# Reading the interface of a minibinder for Stage V sporulation protein S

The starting design is a 92-residue minibinder that lays two helices against a mostly helical patch of its target, Stage V sporulation protein S.

Starting design: SILMNQINQLAVQAFALFVIAVQYFMASGDGDQEALDLADAADAVQDDAGQLADDLAETGDEKKARKELKKLQKRYKKVEKKVKKYVKRANQ

Target: MEVLKVSAKSKPKSVAGALAAVLREKSSAEIQAVGAGAVNQAVKAIAIARGFVAPNGIDLIAIPAFSEIEIDGETRTAIKFIVEPR

Co-folded model of the target and the binder:
Amino acid sequence: MEVLKVSAKSKPKSVAGALAAVLREKSSAEIQAVGAGAVNQAVKAIAIARGFVAPNGIDLIAIPAFSEIEIDGETRTAIKFIVEPR
Amino acid sequence: SILMNQINQLAVQAFALFVIAVQYFMASGDGDQEALDLADAADAVQDDAGQLADDLAETGDEKKARKELKKLQKRYKKVEKKVKKYVKRANQ
């Protein structure tokens, strides 16, 4: 599973492009977001990615969940989105 | 505060422009780069408004925040004009 890390500074269009590229080749992708700003950018990116892949006949869903990730040796709680075709 | 409310309202307005641009991108089909660029511009205004709200909450520097808000409002108006022009062309 390909993992995309999103921050509050990520551009939704750029994340959406990366997400679409993964989903054209793989069955699913994971987006990890720490903090409200990152979650906002991730959700926007998923919305845009649906537009990128719709002409290919791909209809995306996103499943939010909690996860723990390591940043600089410290464990942090994050929200992840498992994104896959419906 | 009134100032914080104005900053937050600008973020809401910029988000509305973002949504319009994305909806047109989805309806126009693959390759509508103009719609994507407009969405990106609107997102940048929303993001900068959010950052400004955070900065004001942290520092309390209202004079600086009013100056920055005026700049963001001008950027919003430019993006709004472009979105409206794009929508008019797209609906022809």

From binder helix 1, F15, F18, V22 and F25 cover target K44, I48, G51 and F52. Helix 2 adds L36 and polar groups that reach target K9, K13, Q41 and K44. All structures and binding effects here are computed predictions, not laboratory observations. Each design is compared with its parent, the best design so far.

## D30N + Q46R

Q: Binder loop residue D30 grazes target P55, while Q46 on helix 2 hydrogen-bonds to target K44. What follows from D30N + Q46R?

A: Predicted affinity falls, and the parent stays. No reliable bound arrangement emerges. Arginine may repel target K44, though the two replacements are not separated.

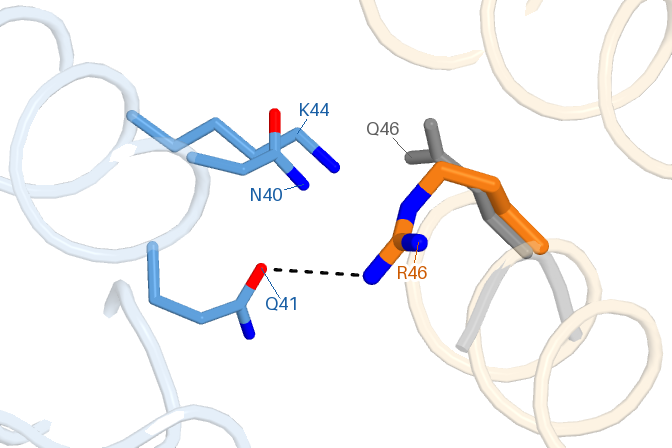
Q46R near target N40, Q41 and K44, with the old side chain gray, the new one orange and target residues blue. Here and below, any dashes link polar atoms that lie close in one sampled model; the description keeps to bonds found in a majority of the models.

## D43S

Q: On binder helix 2, D43 touches target P12, hydrogen-bonds to target Q41 and forms a salt bridge with target K44. How does serine compare?

A: D43S scores above the parent and is carried forward. S43 hydrogen-bonds to target K44, and binder D47 now engages target Q41 and K44, while binder V22 leaves target I48. The smaller residue plausibly lets D47 take over the acidic role from a better position.

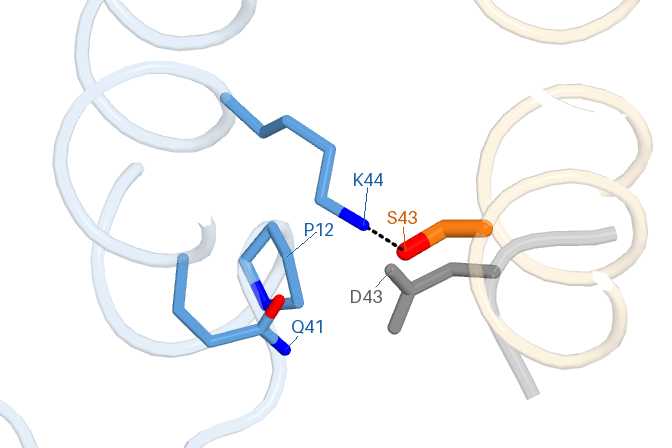
D43S beside target P12, Q41 and K44.

## F25W

Q: F25, on binder helix 1, rests against target G51 and F52. What does tryptophan do here?

A: It is predicted to diminish binding sharply, so F25 stays. The binder cannot be placed with confidence. Glycine allows a close approach to the target helix, which may leave no room for a double ring.

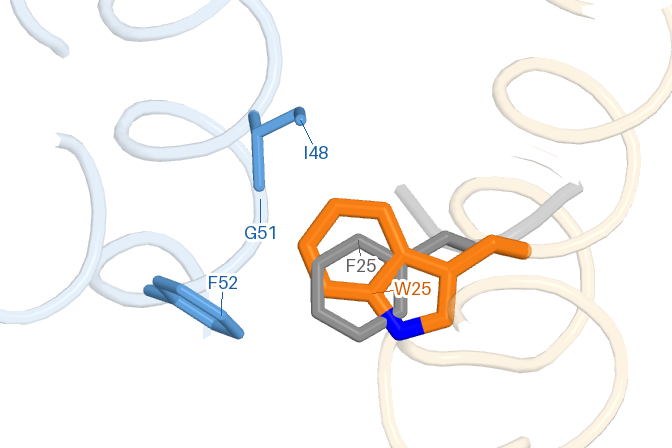
F25W beside target I48, G51 and F52.

## L36R + Q46E

Q: Binder L36, on helix 2, lies against target K13 and F52, and binder Q46 hydrogen-bonds to target K44. What if both become charged, as L36R + Q46E?

A: The design scores far below the parent and is dropped. Its docking is uncertain. Arginine beside target K13 is a reasonable suspect, but the pair cannot settle which replacement is responsible.

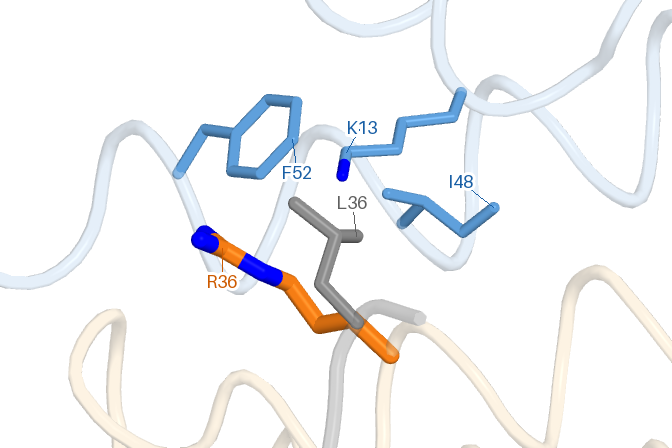
L36R beside target K13, I48 and F52.

## F18Y

Q: Binder F18, on helix 1, leans on target K44 and I48. How does adding a hydroxyl with F18Y affect the design?

A: Predicted affinity falls steeply, and F18 is retained. No dependable complex is found. The hydroxyl may be crowded, or buried without a hydrogen-bond partner.

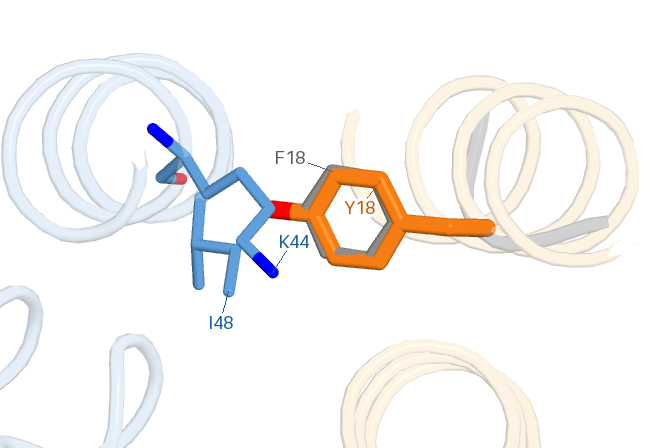
F18Y laid onto the earlier design's pose, with target K44 and I48.

## F15R + F25W

Q: In this parent, F15 on helix 1 has no consistent target contact, while F25 meets target G51 and F52. How does F15R + F25W fare?

A: It scores far below the parent, which stands. Its placement is unresolved. F25W alone already causes a large loss, so this says little about F15R.

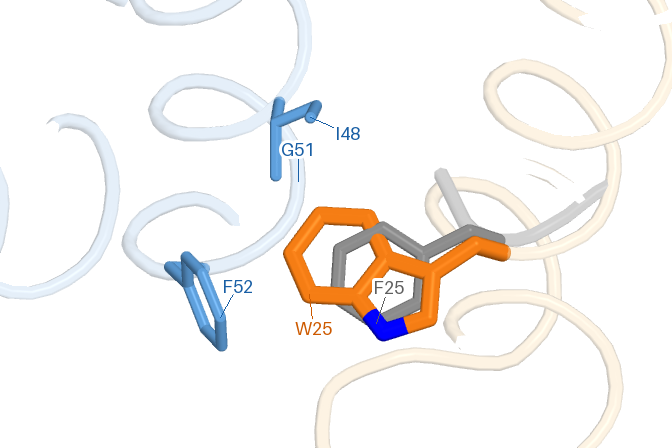
F25W laid onto the earlier design's pose, with target I48, G51 and F52.

## F25I + D30M

Q: Binder F25 covers target G51 and F52, and binder D30 only brushes target P55. What comes of F25I + D30M?

A: Predicted affinity is essentially unchanged, and the parent is kept. I25 touches target G51 but not F52, and M30 finds no lasting partner. Binder S43 settles against target K44, while binder D37 loses its salt bridge to target K13. A compact hydrophobic residue seems tolerable at position 25, at least alongside M30.

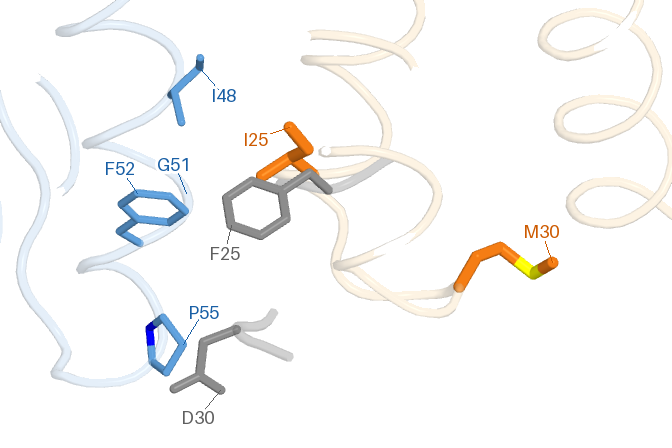
F25I + D30M with target I48, G51, F52 and P55.

## L36S

Q: Binder L36 contacts target K13 and F52. What happens with a small, polar serine there?

A: L36S is predicted to diminish binding greatly and is set aside. No clear binding mode remains. Serine probably cannot cover the target's aromatic ring and lysine carbon chain as leucine does.

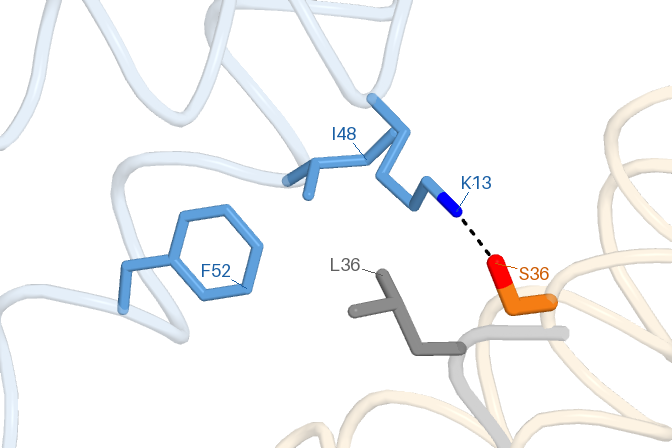
L36S beside target K13, I48 and F52.

## M26H

Q: M26, on binder helix 1, lies against target R50. Where does M26H rank?

A: Above the parent, which it replaces. H26 hydrogen-bonds to the backbone of target A47, and binder D30 now touches target F52. A directional bond may locate this end of the helix better than flexible methionine does.

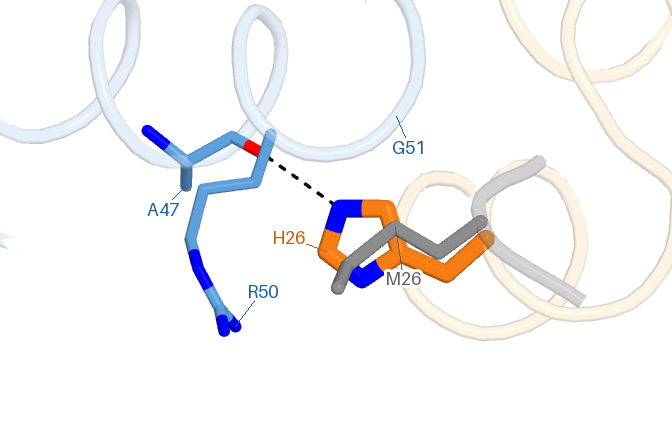
M26H beside target A47, R50 and G51.

## L36I

Q: In this parent, binder L36 touches target F52. What does its isomer, isoleucine, do?

A: Predicted affinity falls, so leucine stays. I36 reaches both target K13 and F52, and binder V22 meets target A47, so the contacts do not explain the loss. Isoleucine's branching near the backbone may suit the helix less well.

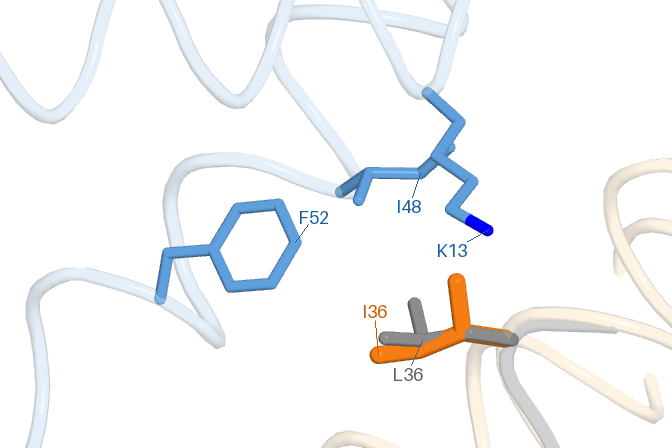
L36I beside target K13, I48 and F52.

## A41Q + Q46E

Q: On binder helix 2, A41 has no regular target partner, and Q46 hydrogen-bonds to target K44. What is the effect of A41Q + Q46E?

A: The pair is predicted to boost binding greatly, and both are carried forward. E46 forms a salt bridge with target K44 and a hydrogen bond with target N40. Binder Q41 makes no stable contact, and binder D30 leaves target F52. The new charge pair is the likelier cause, although neither replacement is tested alone.

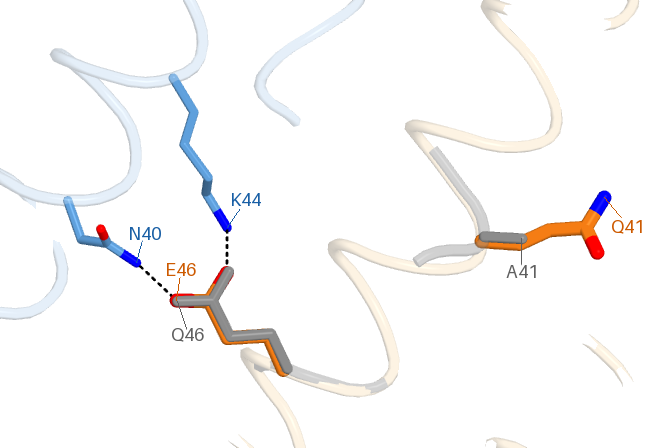
A41Q + Q46E with target N40 and K44.

## S43D with E46 present

Q: Binder S43 hydrogen-bonds to target K44. What happens when aspartate returns in this setting?

A: S43D scores far below the parent and is not kept. D43 regains target P12, Q41 and K44, and binder V22, F25 and D30 add contacts with target I48 or F52. However, binder E46 loses target N40, and binder D47 loses its salt bridge to target K44. The clustered acids may compete for that lysine.

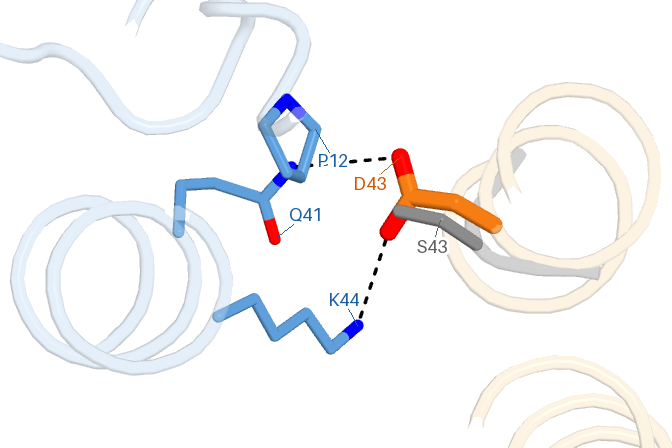
S43D beside target P12, Q41 and K44.

## F25N

Q: The ring of binder F25 sits over target G51 and F52. How does asparagine serve there?

A: Predicted affinity falls a long way, leaving the parent in place. The modelled complex is unreliable. A short polar amide is probably a poor cover for this nonpolar surface.

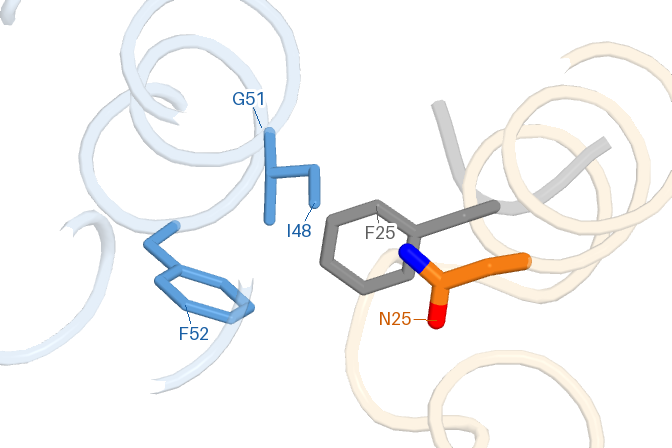
F25N beside target I48, G51 and F52.

## A44D

Q: A44, on binder helix 2, makes no persistent target contact. What does an acid do at this position?

A: Predicted affinity rises, and the A44D design becomes the parent. Binder D44 and D40 both form salt bridges with K11 in a target loop, and D40 also touches target K13. This acid likely helps by recruiting another lysine instead of crowding target K44.

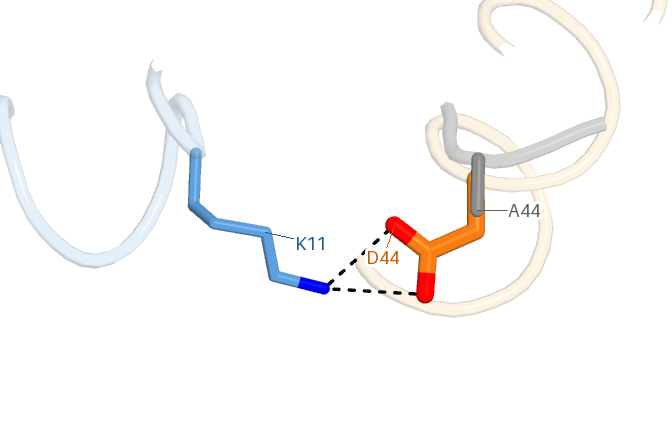
A44D beside target K11.

## H26N

Q: Binder H26 hydrogen-bonds to the backbone of target A47. How does H26N compare?

A: It scores level with the parent, so H26 stays. N26 bonds to the backbones of target A47 and G51 and rests against G51, while binder V22 touches target A47. Either side chain can donate a hydrogen bond, which may be what matters here.

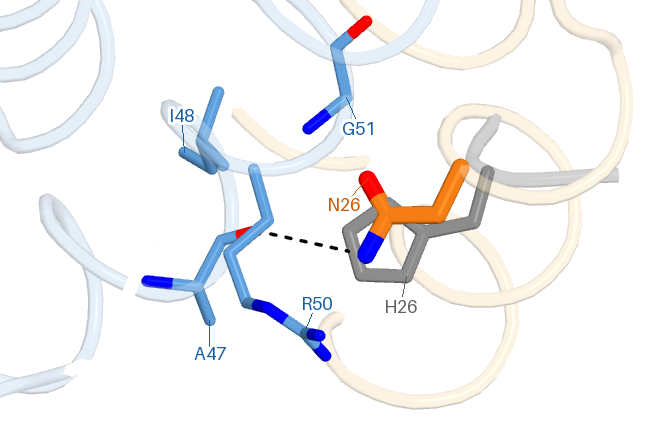
H26N beside target A47, I48, R50 and G51.

## S43D with D44 and E46 present

Q: Binder S43 still hydrogen-bonds to target K44, but now has D44 next door. How does S43D fare here?

A: It is predicted to diminish binding severely, and serine is retained. D43 recovers its original contacts and binder V22 meets target I48, but binder D40 loses target K11 and K13, and binder E46 loses target N40. Aspartate again seems to gain its contacts at its neighbours' expense.

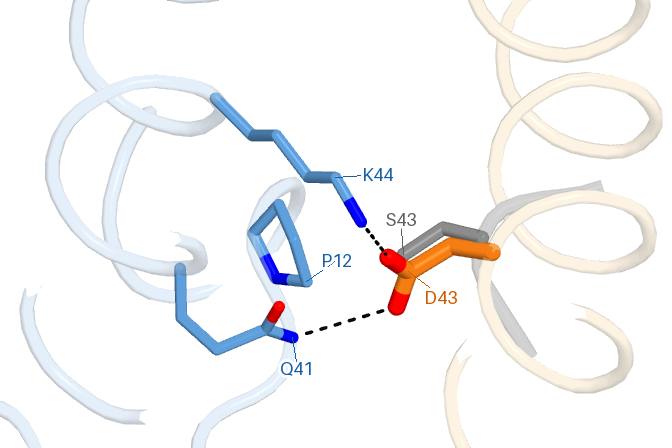
S43D with target P12, Q41 and K44.

## F18Q

Q: Binder F18 presses against target K44 and I48. What results from putting glutamine there?

A: F18Q scores far below the parent and is discarded. No trustworthy docking appears. Together with F18Y, this suggests that the site favors a wholly nonpolar side chain.

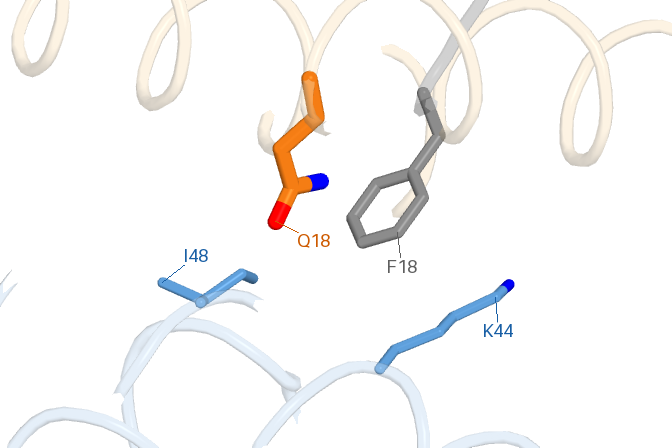
F18Q beside target K44 and I48.

## M26H + A41Q + D43S + A44D + Q46E

The best design overall carries these five replacements. It scores far above the start, and its interface is predicted with confidence.

Final design: SILMNQINQLAVQAFALFVIAVQYFHASGDGDQEALDLADQASDVEDDAGQLADDLAETGDEKKARKELKKLQKRYKKVEKKVKKYVKRANQ

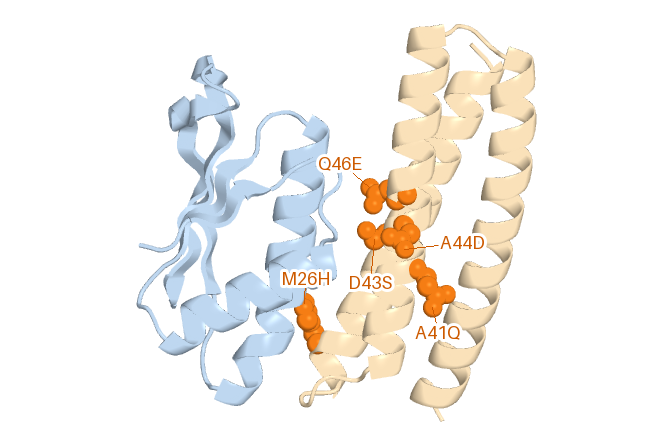
The whole final complex, with the target pale blue, the binder pale orange and side chains that differ from the start as orange spheres.

The predictions favor a nonpolar centre, with binder F15 and F18 against target K44, F18 also on target I48, and binder F25 and L36 around target F52. Phenylalanine is preferred at 18 and leucine at 36, while 25 may also accept isoleucine. At 26, histidine or asparagine supplies a hydrogen bond to the target backbone.

Along helix 2, the predictions favor acids at binder positions 37, 40, 44, 46 and 47, spread across target K13, K11 and K44, with a small, neutral serine at 43. They disfavor polar groups at 18, 25 or 36, tryptophan at 25, isoleucine at 36, aspartate at 43 and, less certainly, a positive charge at 46.